The target was a DUF222 domain-containing protein from Mycolicibacterium mucogenicum, and the sequence used may represent a single domain of it. The site was a largely helical stretch near its C-terminus, where aliphatic and aromatic side chains lie among a few charged ones.

Target sequence: MGLTDPAAVEEAYAAYEAAQARLATLDYSGLPIAALLGLLSRRETLRCTAEAVDHQILTAAQTQATAKEIGAKDWPEVLHVRHRISREEARRRVRDTDNLGPRSAITGEPLGPVWELVAAAVAEGAINAEHIAVITWFFGKLPLWAADPI

Starting binder, a 70-residue minibinder: QFTRRQRLERFIVQLIKARAKRLADGDDGDDDDEFEDLQAEFLQALREANGEDFDGDDVDDFIDALAELV

Folding the sequences together gives this model.
């Protein structure tokens, strides 16, 4: 049994939102160029790691319900409508979640992501969604993908 | 205990990290020498995983696509 603590989730997200709001109010214009470039790099790393959290949340949602049960034909449609993103971007997010999100066996036992090492690199902020797209294309060309478990 | 796919994942992640490190260090001169070595190791790993008949054309396209993500 997973031990979800909704209060802990709420507290963490409230703190994150407060921190982000504070970052938005800072005056960056007085920092030297090296510091500014460093901050941009830190923000890019955070953007990459944020994708890993998205994969966990979307996977959990997909485990609890089908898209039909929540009123959509498929999960890309759910994201397209709710997040006001293009259908192409919605399909990308669902595809990346399918490959990089945590999985469970039919027995309920955790399996880890289909691409466990790529998922680890995303979680550490080493690769971004553009890298994932190229990797996804390449792995789609290989015959061994047809034999891998779903 | 890596599966065949995990070996490829490892090499791909190494290629991406190696490329990013060289660009971050500001040395844009002869990046191709080290990248060629990693590419050769990657092709060998692909052939070990898929058999000796694996054609390298898709590998070349993949490496080109990664290079465009500079």

Binder helix 1 lay along target residues from V114 to F139, while helices 2 and 3 met the region around target V134, W137 and F138. Residues numbered above 100 always belong to the target, and all others to the binder. Every structure and binding outcome here came from computation, and none from experiment. A script chose the replacements, and each variant was built on and compared with the running best, initially the starting binder.

## Variant 1

E9L/A65Q/L69M was predicted to bind far more weakly. The model could not place it with confidence, so its new contacts were unknown. Binder E9 had hydrogen-bonded to the backbone of target E116, L117 and V118, which a leucine side chain cannot do. That was a plausible cause, although A65 and L69 had also touched the target.

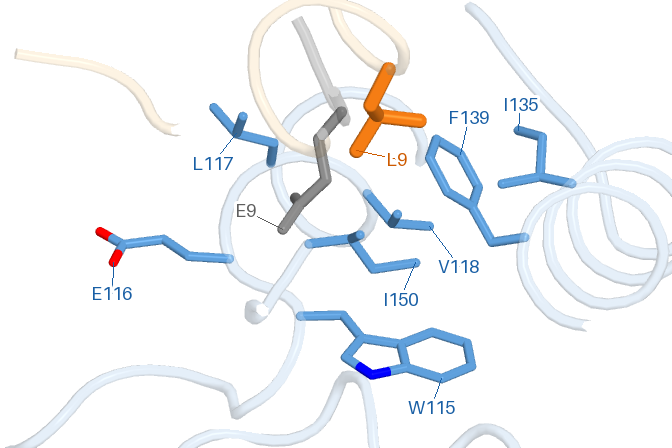
E9L with target W115 to V118, I135, F139 and I150, showing the old side chain in gray, the new one in orange and the target's residues in blue. Dashes in these pictures mark polar contacts in a single prediction; the text follows the consensus of the predictions, so the two can differ.

## Variant 2

Q6R/R10N/F62P was a much poorer predicted binder, with no reliable bound structure. Binder Q6 had hydrogen-bonded to target E116, R10 had only grazed L117, and F62 had rested against V134, W137 and F138. Proline both removes the aromatic ring and tends to break a helix, making it a likely contributor.

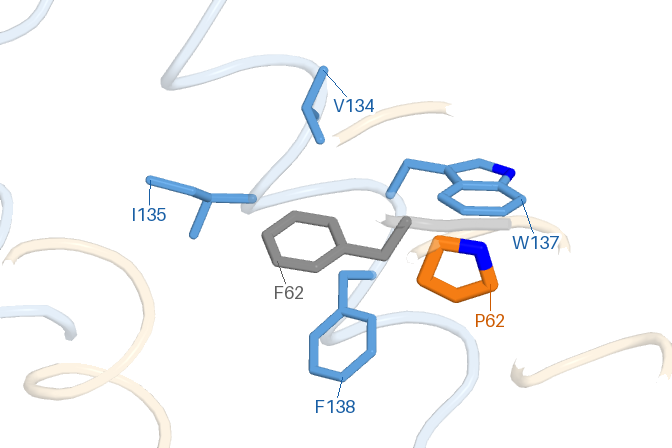
F62P beside target V134, I135, W137 and F138.

## Variant 3

With I16Y/F62L, the predicted effect was strongly negative, and the binder's position became uncertain. I16 had fitted against target I127 and H131, where tyrosine may have been too bulky. Leucine at 62 stayed hydrophobic but offered less surface than phenylalanine. Either could have been responsible.

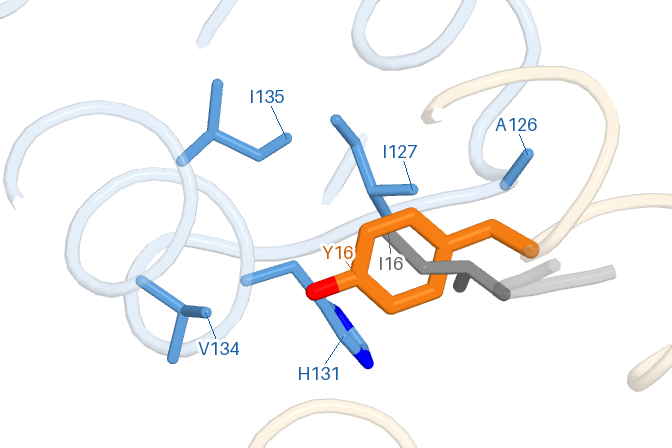
I16Y among target A126, I127, H131, V134 and I135.

## Variant 4

E9V/I16S was far less likely to bind, by the model, which again found no dependable arrangement. Valine could not make E9's hydrogen bonds to the target backbone, and serine lacked the hydrophobic bulk of I16. Helix 1 had probably lost its hold in two places at once.

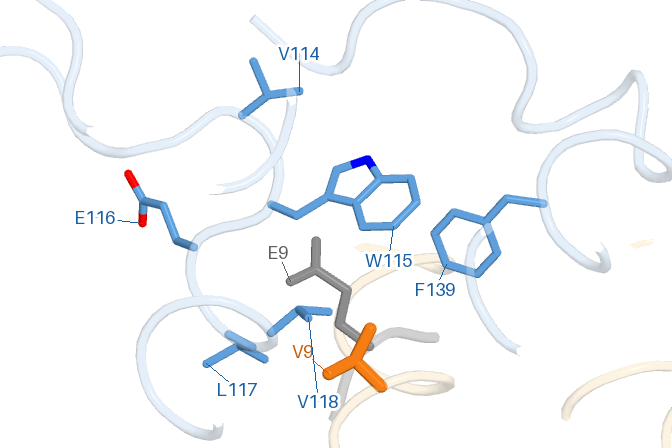
E9V next to target V114 to V118 and F139.

## Variant 5

R4K/F11L/L46A was predicted to bind more tightly and became the running best. Where binder R4 had made no lasting contact, K4 lay against target W145 and A146 and formed a backbone-to-backbone hydrogen bond with A146. The binder's first three residues also engaged target A147, P149 and I150.

Position 11 stayed out of the interface, A46 kept little of leucine's contact with target F138, and binder F54 and L66 lost contacts. The new pairing of the two chain ends may have outweighed those losses, but no single replacement could be credited.

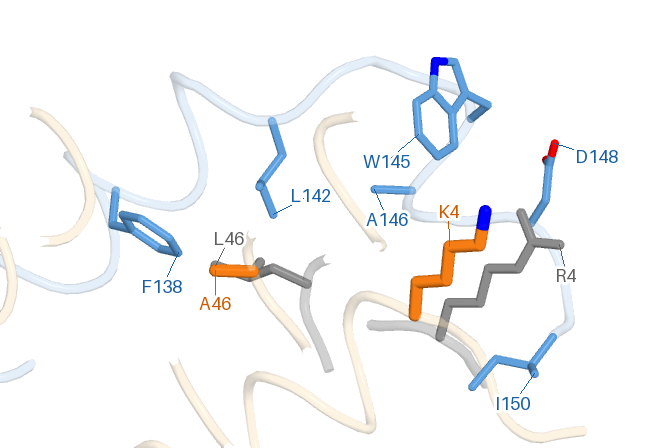
R4K and L46A with target F138, L142, W145, A146, D148 and I150.

## Variant 6

A49L/F62E was a poorer predicted binder. Binder F62 had covered target V134, I135, W137 and F138, whereas glutamate reached only W137. A charged group is a poor match for such a nonpolar patch, which probably explained much of the decline. Position 49 remained peripheral, and the binder's first three residues lost their recently gained contacts.

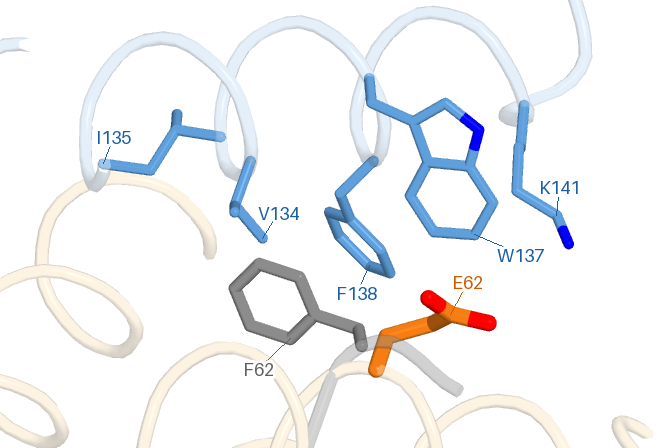
F62E facing target V134, I135, W137, F138 and K141.

## Variant 7

For R5M/L8W/F62H, the model predicted much weaker binding and gave no trustworthy complex. Methionine could not reproduce the hydrogen bond from binder R5 to the backbone of target V114. Tryptophan may have crowded the space L8 filled beside target F139 and L142, and histidine made position 62 more polar. These effects could not be separated.

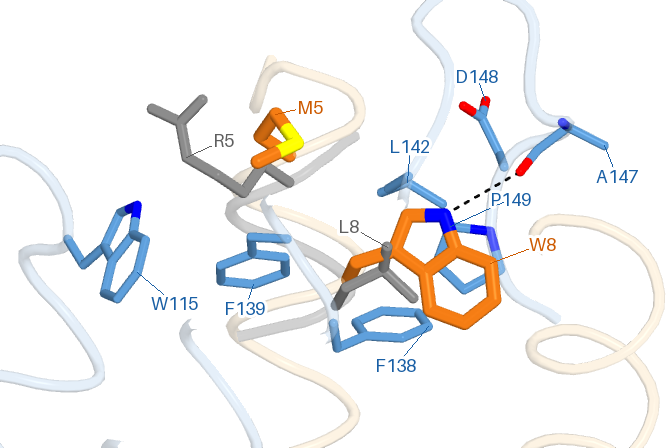
L8W and R5M near target W115, F138, F139, L142 and A147 to P149.

## Variant 8

The predicted effect of K4R/L66Y was negative. Arginine kept lysine's contacts with target W145 and A146, including the backbone hydrogen bond, and added I150, so those contacts did not require lysine. Tyrosine at 66, like leucine, only brushed target V134. Binder Q1 and R7 lost contacts while R10 and V13 gained some, leaving no clear explanation.

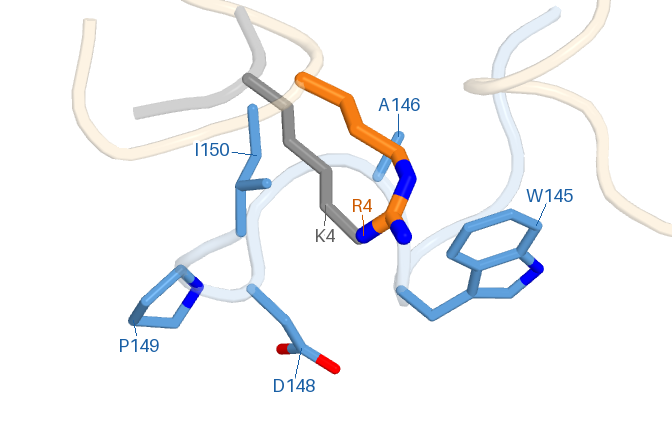
K4R alongside target W145, A146 and D148 to I150.

## Variant 9

R5Q/I12M was a better predicted binder and took over as the running best. Binder Q5 kept arginine's hydrogen bonds to the backbone of target V114 and A146 and its contact with F139, though it no longer lay against W115. M12 retained target I135 and F139 and also reached F138.

Methionine's longer, flexible chain may have fitted between the aromatic rings better than branched isoleucine did, although it was not tested alone. Nearby, binder I16 picked up target I135, and K4 gained contact with D148 while losing its hydrogen bond to A146.

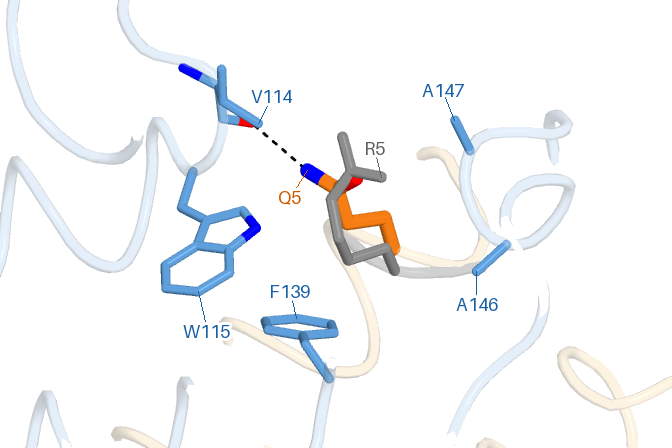
R5Q with target V114, W115, F139, A146 and A147.

## Variant 10

E9Q/D58Y left predicted binding about unchanged, and the running best stood. Binder Q9 preserved all of glutamate's contacts, including the hydrogen bonds to the backbone of target E116, L117 and V118, suggesting that these did not need a charge. Y58 added target W137 to aspartate's contact with K141. Losses at binder residues 2 to 4 may have offset that gain.

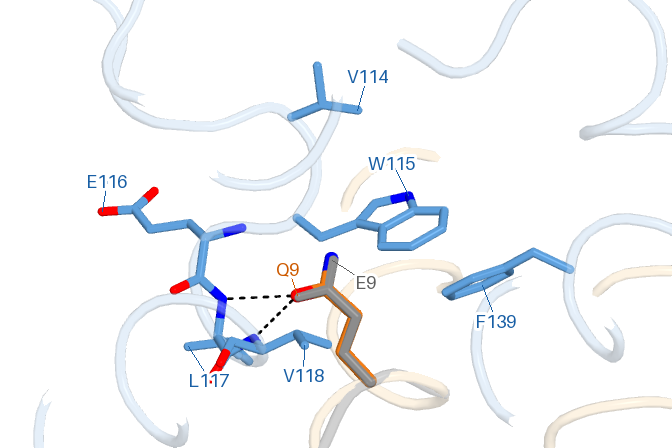
E9Q beside target V114 to V118 and F139.

## Variant 11

D58Y/V70Q was more likely to bind, by the model, and was carried forward. Binder Y58 again met both target W137 and K141, this time with no losses elsewhere. Position 70 hardly reached target H131 as either valine or glutamine. A ring lying against tryptophan and the long lysine side chain was the more apparent explanation, but the neutral result of variant 10 left room for a contribution from Q70.

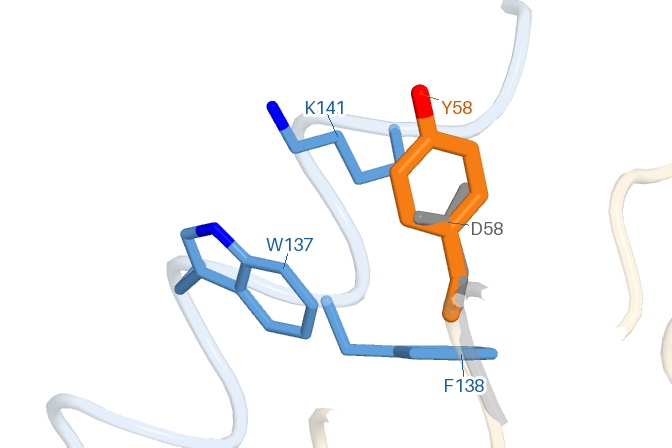
D58Y next to target W137, F138 and K141.

## Variant 12

E9Q/L69V made no real difference to predicted binding and was not kept. Binder Q9 again reproduced glutamate's contacts. V69 kept target E130 and exchanged H131 for V134, while binder Q70 moved onto H131. This end of helix 3 seemed to accept a smaller hydrophobic residue, and some contacts of binder residues 2 to 4 lapsed with no evident net cost.

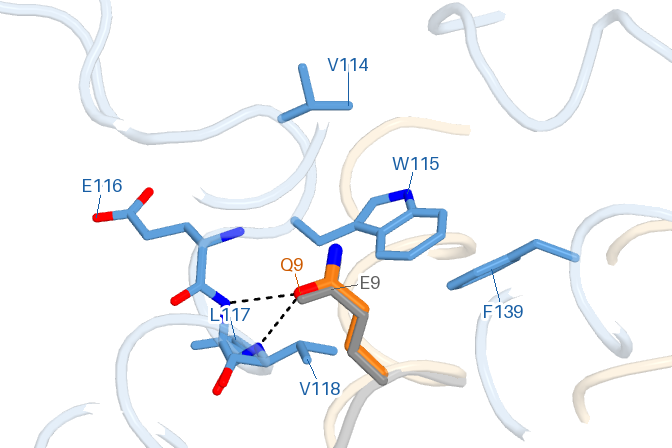
E9Q with target V114 to V118 and F139.

## Variant 13

R19H/A46L was predicted to bind more tightly and became the running best. Position 19 had no stable target contact before or after. Restoring leucine at 46 turned alanine's glancing contact with target F138 into packing against both F138 and L142. Binder Y58 reached those same residues, and D61 formed a salt bridge with target K141.

A more complete hydrophobic cluster was the likely reason, even as binder T3 and K4 lost their contacts with target A147 and D148. In hindsight, variant 5 may have improved in spite of L46A.

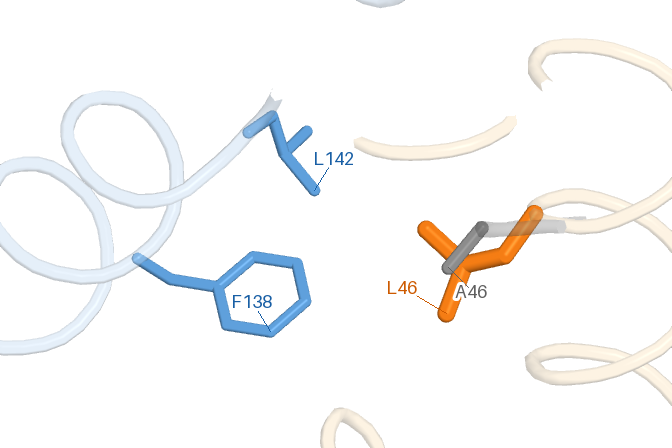
A46L against target F138 and L142.

## Variant 14

The predicted effect of E9Q/R10Y was neutral, so the running best remained. Binder Q9 held the same target backbone groups as glutamate. Tyrosine at 10 only skimmed target L117, as arginine had, so its ring found little to cover. Binder Q5 lost its hydrogen bond to target V114.

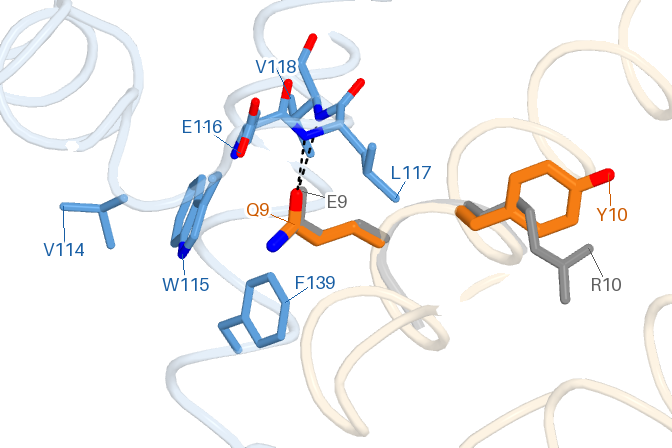
E9Q and R10Y near target V114 to V118 and F139.

## Variant 15

F2L/E9Q was about as good a predicted binder as the running best and was set aside. Leucine at 2 leaned on target L117 as phenylalanine had, suggesting that an aliphatic side chain was enough there. Binder Q9 kept glutamate's interactions, and the bond from Q5 to target V114 was again absent.

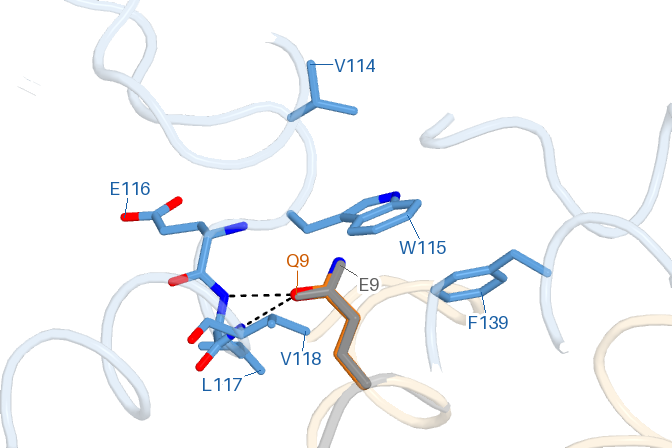
E9Q among target V114 to V118 and F139.

## Variant 16

K4L/F62L/A65V was predicted to bind more weakly. Binder position 4 was away from the target with either side chain, and V65 touched target V134 and W137 just as alanine had. L62 kept target F138 but lost V134, so the smaller side chain probably left that patch underfilled. Helix 1 also loosened, with binder Q5 and L8 leaving target F139 and I16 leaving I127.

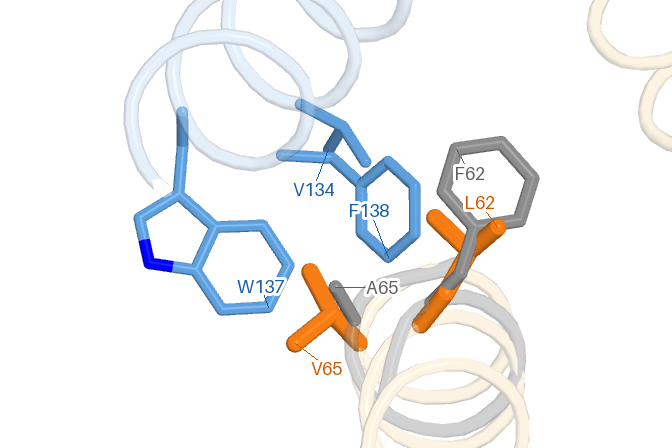
F62L and A65V with target V134, W137 and F138.

## Variant 17

F2L/E9Q/R10Y was neither more nor less likely to bind, by the model, and was not adopted. Binder L2 stayed on target L117, Y10 remained at its fringe, and Q9 matched glutamate's contacts, while Q5 again let go of target V114. Combining replacements from two neutral variants brought no further benefit.

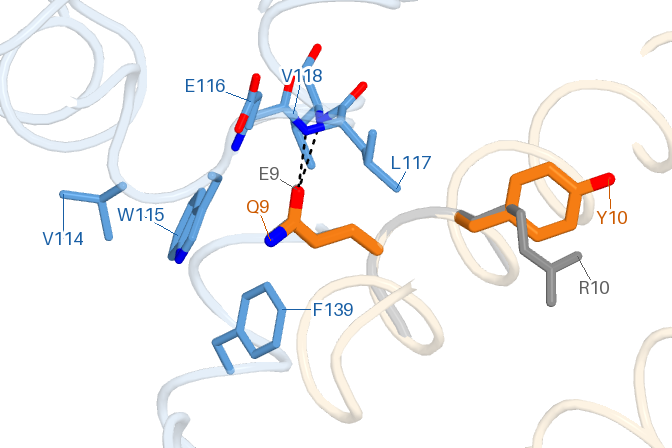
E9Q and R10Y beside target V114 to V118 and F139.

## Variant 18

With E9Q/N50L, predicted binding stayed roughly level, and the running best was retained. Binder Q9 behaved as before. L50 added target P143 to asparagine's contact with W145, and binder D53 also reached P143. Those and other gains may have been balanced by losses, as binder Q5, Q6 and L46 parted from target V114, L117 and L142, respectively.

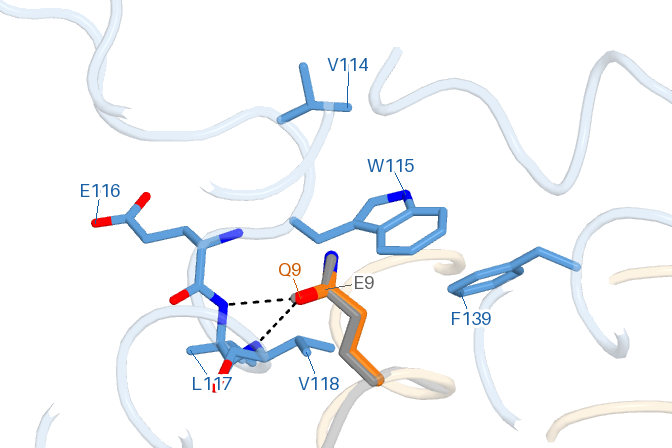
E9Q alongside target V114 to V118 and F139.

## The resulting design

The best design overall was variant 13, a far better predicted binder than the start, with a confidently modelled interface. It carried R4K/R5Q/F11L/I12M/R19H/D58Y/V70Q, with position 46 back at its original leucine.

Final sequence: QFTKQQRLERLMVQLIKAHAKRLADGDDGDDDDEFEDLQAEFLQALREANGEDFDGDYVDDFIDALAELQ

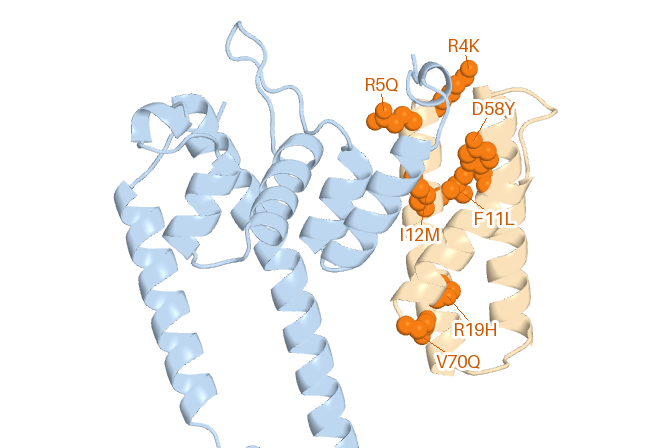
The whole final complex, with the target in pale blue, the binder in pale orange and the side chains that differ from the start as orange spheres.

## What the predictions favored

Replacements were always made in groups, so these preferences were inferred from patterns across variants.

On helix 1, the predictions favored glutamate or glutamine at binder position 9, able to hydrogen-bond to the backbone of target E116 to V118. Variants with leucine or valine there fared far worse. L8, M12 and I16 supplied medium-sized hydrophobic side chains for the surface formed by target I127, I135, F138 and F139. Glutamine suited position 5, and K17 paired with target E124.

On helices 2 and 3, the predictions favored thorough hydrophobic cover of target V134, F138 and L142, provided by binder F42, L46, Y58 and F62, with D61 bridging to target K141. Phenylalanine was the residue to keep at 62, since every variant that replaced it was a poorer predicted binder, even with leucine.

The changes to avoid were a nonpolar residue at 9, a smaller or more polar one at 62 and, less certainly, tryptophan at 8 or tyrosine or serine at 16. Binder positions 2, 10, 50 and 69 tolerated the replacements L2, Y10, L50 and V69, but these brought no predicted gain.